Mutations in a nanobody modeled against a DUF960 family protein

Target, a DUF960 family protein from Vagococcus (possibly one domain of it): MFKNQDKRFITKGIDMRIPKEIQVVCWQLVDNLVKEKEVEVDYLQIFEFEKHQEEKLLITHRQEEPEYQKTYELKLEESIVNFDVSKLWLIDDGENQTMLLPTEY

Starting nanobody, numbered sequentially along the chain: QVQLQESGGGLVQPGGSLRLSCAASGFIGNLVTMSWVRQAPGEGREWVSSIRVKDGSTYYDDSVKGRFTIARDNVKNTLYLLMDSLKSDDTAVYYCTTEFKLGLSRLELRVWGQGTQVTVSS

The predicted pose of the binder on its target:
């Protein structure tokens, strides 16, 4: 899963609402999960976002089967201050890898 | 994925010593800084000490200079905090934390350990 980086797409919702820097972080966290081989990589990768006081963003990367979850703290910078999305998905359908909002599925 | 596991906390009398350890596993990206941060009950987090991974430079809060020593073992991927001459106001949960960069991203990510309790009581 997620091995062929040449077949990656984003939806219009992602393009309009998710800063490129956050998109890159999410793809790279999945790439690191594939590279480290700590767990079998599921077709559905879930990213959840929480804004905290002091301009910090918590990013939770998880999958359901096998279960995996890791949380990262990112300091919000000027370019990502207005980030308002709480969740996105990456899905590998066997041909293409797509970043999308859950509402776009 | 980076995972941080602290150990070595406990109950000690004033003037005593402890060594904290933080085992780091699953390196992703480029580690920038490894640090100890503490939190006393009912208070905010207080930075204690850092080591910069690139060159090994060490930094200390004024309240711990001369008493605490930060060290890193690259072979074991372990961060240490050697605490000497402990005082009651060193009582806190001590967290290990790291900052790292992914690839060409300019963004720095931070990961936190779960903490280890240090209690200095007469």
């Amino acid at each position: 899963m997620f091995k062929n980086q040449d077949k990656r797409f984003i939806t219009k919702g992602i393009d309009m609402r998710i800063p490129k820097e956050i998109q890159v972080v999410c793809w790279q966290l999945v790439d690191n999960l594939v590279k480290e081989k700590e767990v079998e990589v599921d077709y559905l990768q879930i990213f959840e976002f929480e804004k905290h006081q002091e301009e910090k963003l918590l990013i939770t990367h998880r999958q359901e089967e096998p279960e995996y979850q890791k949380t990262y703290e990112l300091k919000l910078e000027e370019s990502i201050v207005n980030f308002d999305v709480s969740k996105l998905w990456l899905i590998d359908d066997g041909e293409n890898q797509t970043m999308l909002l859950p509402t776009e599925y | 994925q980076v995972q941080l596991q602290e150990s070595g906390g406990g109950l000690v009398q004033p003037g005593g010593s402890l060594r904290l350890s933080c085992a780091a596993s699953g390196f992703i990206g480029n580690l920038v800084t490894m640090s100890w941060v503490r939190q006393a009950p009912g208070e905010g987090r207080e930075w204690v000490s850092s080591i910069r991974v690139k060159d090994g430079s060490t930094y200390y809060d004024d309240s711990v200079k001369g008493r605490f020593t930060i060290a890193r073992d690259n072979v074991k991927n372990t961060l240490y905090l050697l605490m000497d001459s402990l005082k009651s106001d060193d009582t806190a949960v001590y967290y290990c934390t790291t900052e790292f960069k992914l690839g060409l991203s300019r963004l720095e990510l931070r990961v936190w350990g779960q903490g280890t309790q240090v209690t200095v009581s007469s």

All structures and binding outcomes here were predicted by computation, and none was measured.

Candidate 1. The nanobody received lysine in place of Arg110, a CDR3 residue that lay against target Glu73 and shared a backbone hydrogen bond with it. Predicted binding was reduced, and the starting design remained the parent. No reliable pose emerged. Since the charge was conserved, arginine's shape may have mattered in this background.

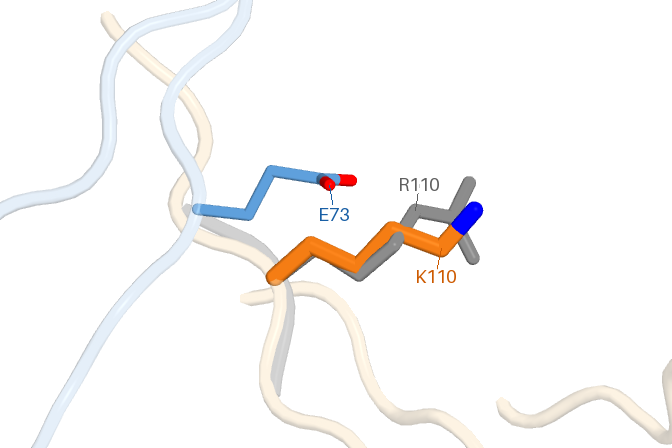
Lysine in place of Arg110 beside target Glu73, with the old side chain gray, the new one orange and the target blue. Throughout, dashed lines are the polar contacts of just the one model drawn; the text goes by what most predictions agree on, which may be fewer bonds.

Candidate 2. Leucine went in place of Ile28, arginine in place of Leu102 and isoleucine in place of Leu109. On the target, the first position had touched Asn32 and Tyr72, the second Val25, Gln28 and Leu29, and the third Val25, Tyr72 and Leu74. Computed binding went down sharply, and the set was dropped. The complex could not be modeled confidently. A charge at 102 against largely nonpolar surface was one plausible cause.

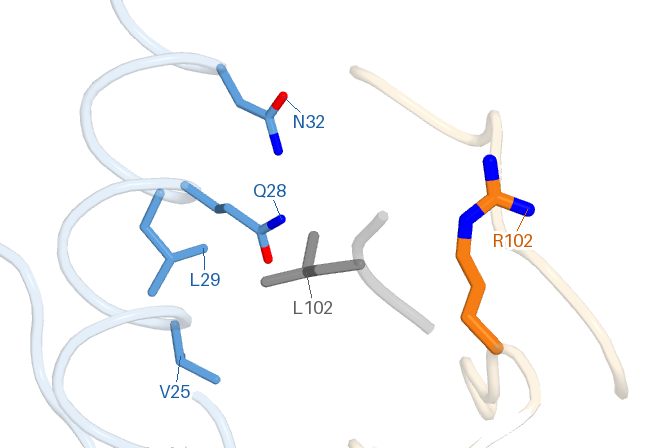
Arginine in place of Leu102, overlaid on the parent's pose, with target Val25, Gln28, Leu29 and Asn32.

Candidate 3. This carried threonine in place of Ile28, proline in place of Gly103 and glutamate in place of Arg110. The isoleucine had rested on target Asn32 and Tyr72, the glycine had grazed Gln28, and the arginine had paired with Glu73. It scored above the parent and replaced it. Thr28 made no steady contact, and Pro103 still only grazed the target. Glu110 kept the backbone bond and formed a salt bridge with target Lys56, though it sat near the like-charged Glu73. Binder Arg45 gained a salt bridge to target Glu73, and binder Leu104 a backbone hydrogen bond to target Gln28. No single mutation could be credited from this result.

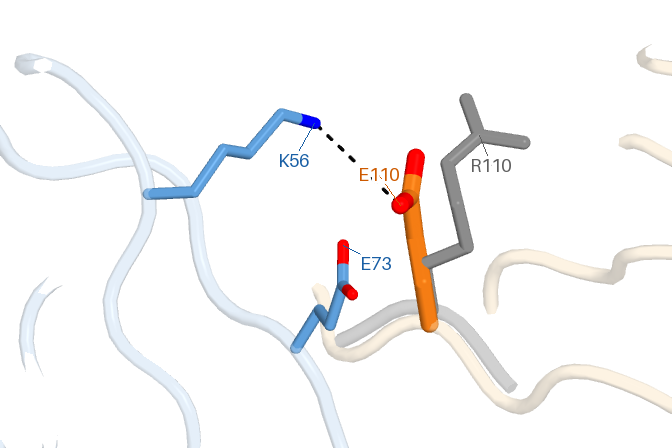
Glutamate in place of Arg110, with target Lys56 and Glu73.

Candidate 4. Isoleucine was put in place of Leu102, which lay on target Val25, Gln28 and Leu29, and tyrosine in place of Val111, which met target Lys70 and Tyr72. Predicted binding was greatly reduced, so the parent stayed. The pose was uncertain. Either the altered branching at 102 or the bulk at 111 may have spoiled a close fit.

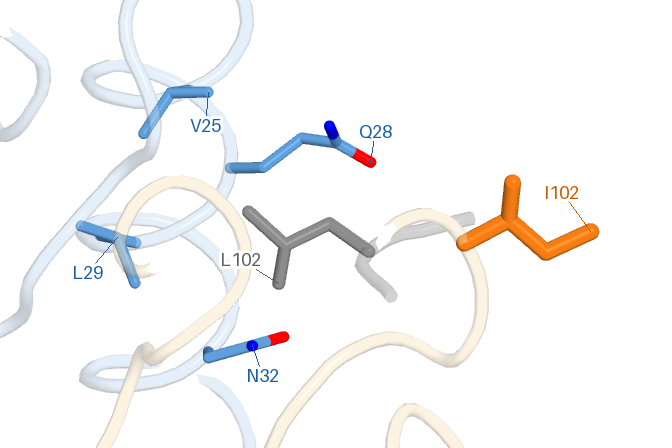
Isoleucine in place of Leu102, overlaid on the parent's pose, with target Val25, Gln28, Leu29 and Asn32.

Candidate 5. The mutations were glycine in place of Leu107, leucine in place of Glu108 and phenylalanine in place of Leu109. Leu107 had covered target Glu21 and Leu74, Glu108 had brushed target Glu73 and Leu74, and Leu109 had sat among target Val25, Leu29, Tyr72 and Leu74. The candidate scored far below the parent and was discarded. It had no dependable pose, perhaps because one nonpolar contact was removed and another crowded.

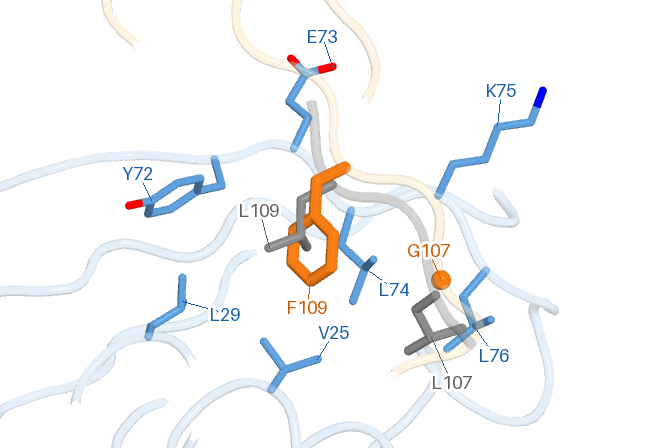
Phenylalanine in place of Leu109 and glycine in place of Leu107, with target Val25, Leu29 and Tyr72 through Leu76.

Candidate 6. Threonine went in place of Phe27, arginine in place of Leu104 and valine in place of Leu109. The old residues had, respectively, skimmed target Glu36, bonded to Gln28 and filled the patch around Val25 and Tyr72. Computed binding went far down, and none was kept. No trustworthy pose was found. Valine may have been too short for the patch, although the other mutations could have contributed.

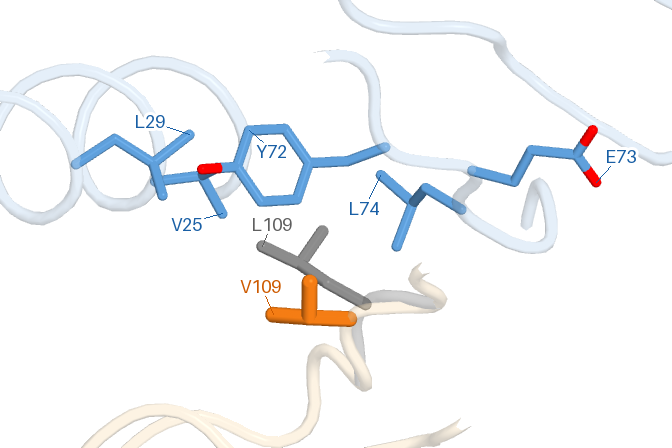
Valine in place of Leu109, overlaid on the parent's pose, with target Val25, Leu29, Tyr72, Glu73 and Leu74.

Candidate 7. Glycine was put in place of Pro103, which only brushed target Gln28. Predicted binding was much reduced, and proline stayed. The nanobody could no longer be placed reliably. With so little direct contact at stake, glycine's flexibility probably loosened the loop that presented the neighboring leucines.

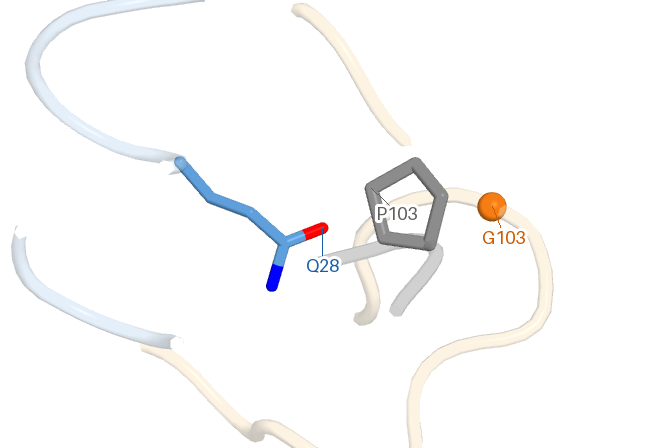
Glycine in place of Pro103, overlaid on the parent's pose, with target Gln28.

Candidate 8. Lysine went in place of Glu110, which had bridged to target Lys56 while lying against target Glu73. Computed binding went up, making this the parent. Lys110 kept the backbone bond and packing, and binder Phe27 gained a backbone hydrogen bond to target Glu36. The salt bridges from binder positions 110 and 45 disappeared, so relief of repulsion with Glu73 likely outweighed them. Lysine thus beat glutamate here, although it had trailed arginine in the starting design.

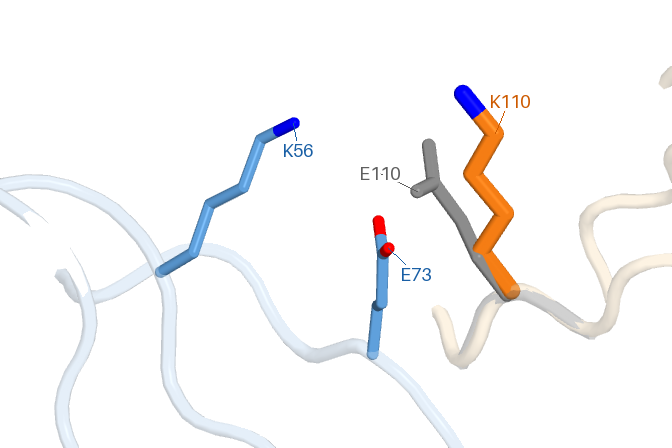
Lysine in place of Glu110, with target Lys56 and Glu73.

Candidate 9. This combined aspartate in place of Gly29, arginine in place of Asn30 and isoleucine in place of Phe100. Only the phenylalanine had a steady partner, target Tyr72. The result scored far below the parent and was set aside. No convincing pose formed, and the loss of aromatic packing was a likely contributor.

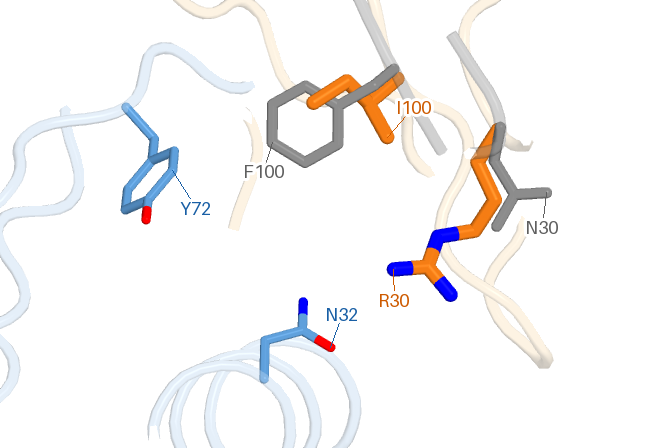
Isoleucine in place of Phe100 and arginine in place of Asn30, with target Asn32 and Tyr72.

Candidate 10. Arginine went in place of Asn30, glutamate in place of Pro103 and threonine in place of Ser105. The asparagine had no steady contact, the proline grazed target Gln28, and the serine grazed target Val24, Val25 and Gln28. Predicted binding was reduced, and the parent stood. Contacts at the mutated sites stayed the same and did not explain the decline. Elsewhere, binder Thr28 gained packing while binder Gln1 and Gln3 lost hydrogen bonds.

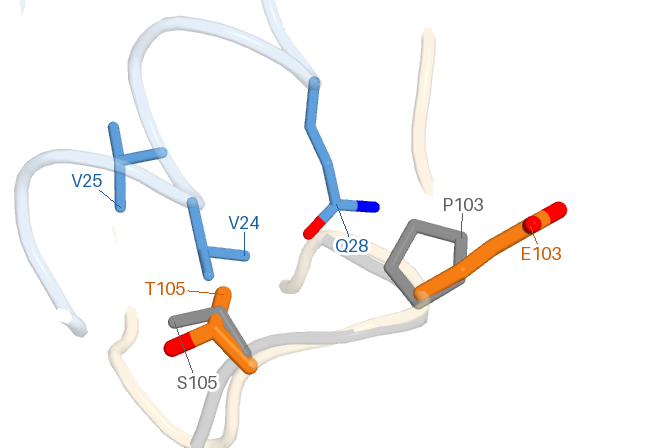
Threonine in place of Ser105 and glutamate in place of Pro103, with target Val24, Val25 and Gln28.

Candidate 11. The sole mutation was phenylalanine in place of Ser105, which lightly touched target Val24, Val25 and Gln28. Computed binding went down steeply, so serine was retained. The model settled on no reliable pose, suggesting too little room for a ring against the target helix.

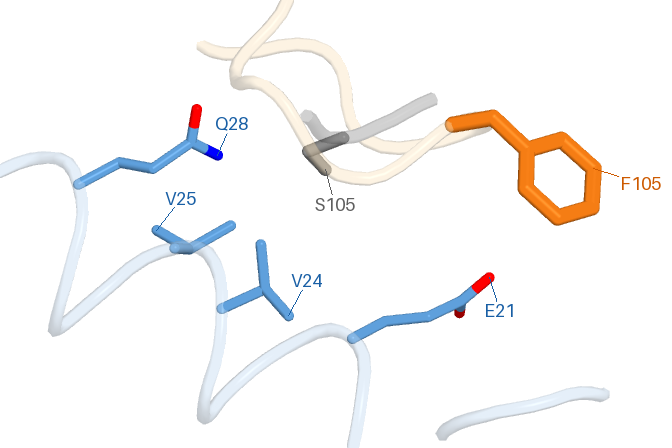
Phenylalanine in place of Ser105, overlaid on the parent's pose, with target Glu21, Val24, Val25 and Gln28.

Candidate 12. Histidine was put in place of Leu102, and asparagine in place of both Leu104 and Leu107. Together these leucines had covered target Glu21, Val25, Gln28, Leu29 and Leu74. This scored far below the parent and was dropped. Its placement was unresolved, and the polar side chains probably could not replace the leucines' hydrophobic packing.

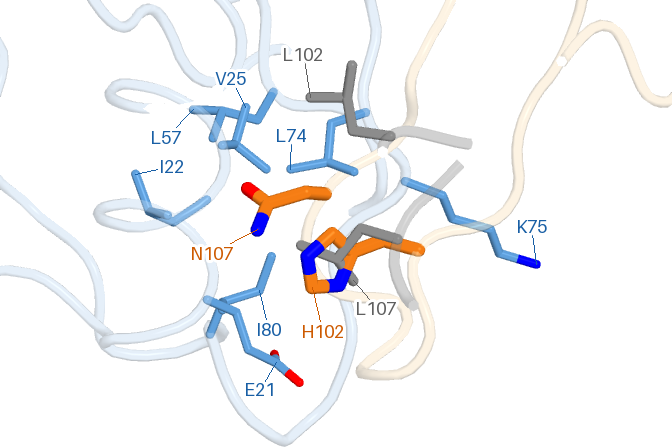
Asparagine in place of Leu107 and histidine in place of Leu102, overlaid on the parent's pose, with target residues including Glu21, Val25 and Leu74.

Candidate 13. Histidine went in place of Lys110, the partner of target Glu73. Predicted binding was reduced, and lysine stayed. His110 held the backbone bond but lost the packing. Binder Arg45 regained its bridge to Glu73 while approaching the like-charged target Lys56. A shorter, mostly neutral side chain presumably complemented Glu73 less well.

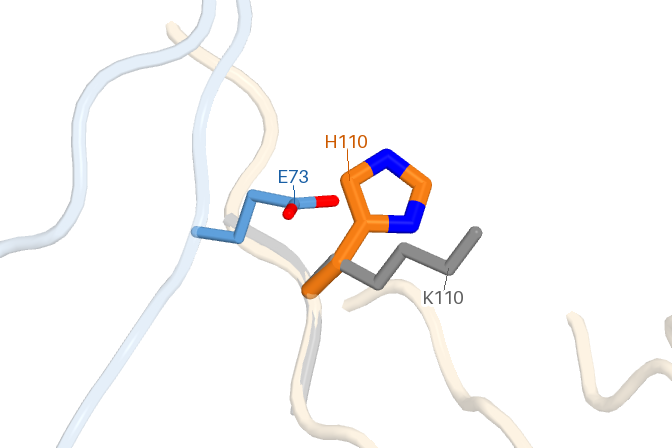
Histidine in place of Lys110, with target Glu73.

Candidate 14. Arginine was introduced in place of both Asn30 and Lys101, neither of which steadily touched the target. Computed binding went down, and the parent was kept. The arginines found no steady partners either. Binder Phe27 lost its hold on target Glu36 while Thr28 of the binder gained contacts, so the cost may have come from a shift in CDR1.

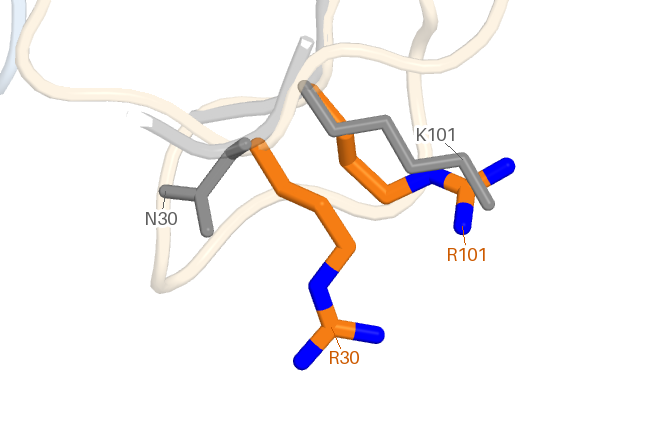
Arginine in place of Asn30 and Lys101, with no target residue close enough to draw.

Candidate 15. Aspartate went in place of Gly29, which had no steady target contact. Predicted binding was essentially unchanged, and the parent remained. Asp29 also lacked a partner, which probably explained the tolerance.

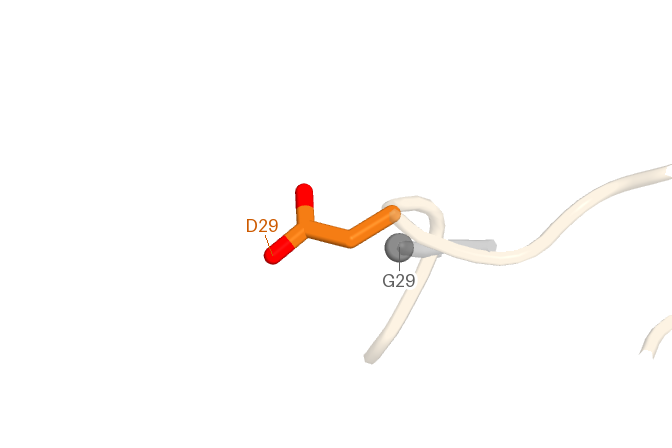
Aspartate in place of Gly29, with no target residue close enough to draw.

Candidate 16. This had asparagine in place of Pro103, which skimmed target Gln28, and methionine in place of Leu109, which rested on target Val25, Tyr72 and Leu74. It scored far below the parent and was not kept. Asn103 still skimmed Gln28, Met109 added target Leu29 to the old contacts, and binder Phe27 let go of target Glu36. These contacts did not readily explain so large a drop.

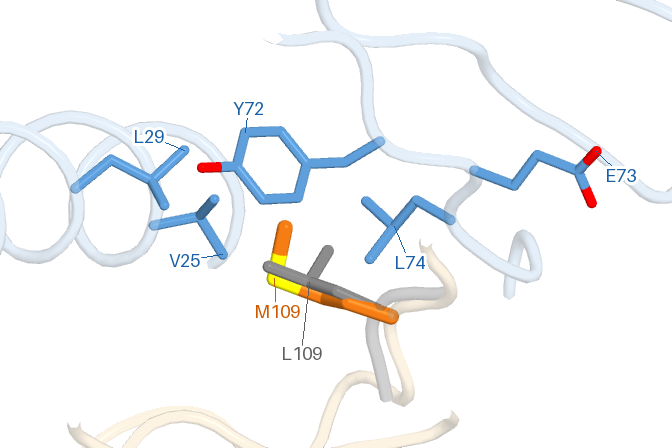
Methionine in place of Leu109, with target Val25, Leu29, Tyr72, Glu73 and Leu74.

Candidate 17. Aspartate went in place of Gly29, which lacked a steady partner, and glutamate in place of Pro103, which brushed target Gln28. Predicted binding was improved, and both were carried forward. Neither new residue added a contact, but binder Ser105 gained a backbone hydrogen bond to target Gln28, and binder Phe27 reached target Lys35 while losing its bond to Glu36. Since Asp29 alone had been neutral, the gain pointed to Glu103 or the pair, possibly acting through loop shape.

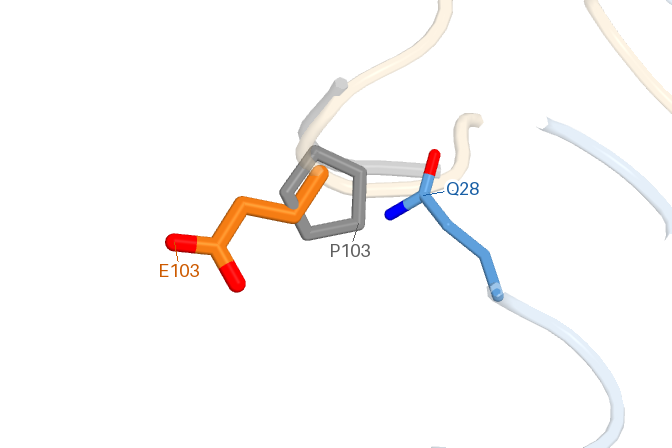
Glutamate in place of Pro103, with target Gln28.

Candidate 17 was the best overall, carrying Thr28, Asp29, Glu103 and Lys110. It scored far above the starting design, with a moderately confident predicted interface.

Final sequence: QVQLQESGGGLVQPGGSLRLSCAASGFTDNLVTMSWVRQAPGEGREWVSSIRVKDGSTYYDDSVKGRFTIARDNVKNTLYLLMDSLKSDDTAVYYCTTEFKLELSRLELKVWGQGTQVTVSS

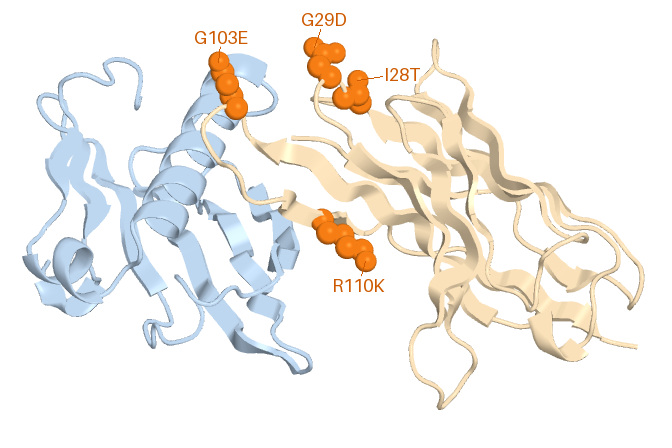
The final complex, with the target pale blue, the binder pale orange and side chains that differ from the start as orange spheres.

The predictions favored a hydrophobic CDR3 spanning the target's helix and strand. Binder Leu102, Leu107 and Leu109 covered the surface around target Val25, Leu29 and Leu74, while binder Phe100 and Val111 met target Tyr72. Polar contacts bordered this core: binder Arg106 bridged to target Glu21 and Glu77, the backbones of binder Leu104 and Ser105 bonded to target Gln28, and binder position 110 paired with target Glu73, where a long, positive side chain appeared preferable. Binder Gln1, Gln3 and Phe27 extended the interface toward target Asn32, Glu36 and Glu38.

The models also favored a small residue at binder position 105, and either proline at 103 or glutamate there together with Asp29. They disfavored glycine at 103, a bulky ring at 105 and histidine at 110. Every candidate that altered Phe100, Val111 or the core leucines, or introduced Arg30, had lower predicted binding, though those mutations were only tried in combinations.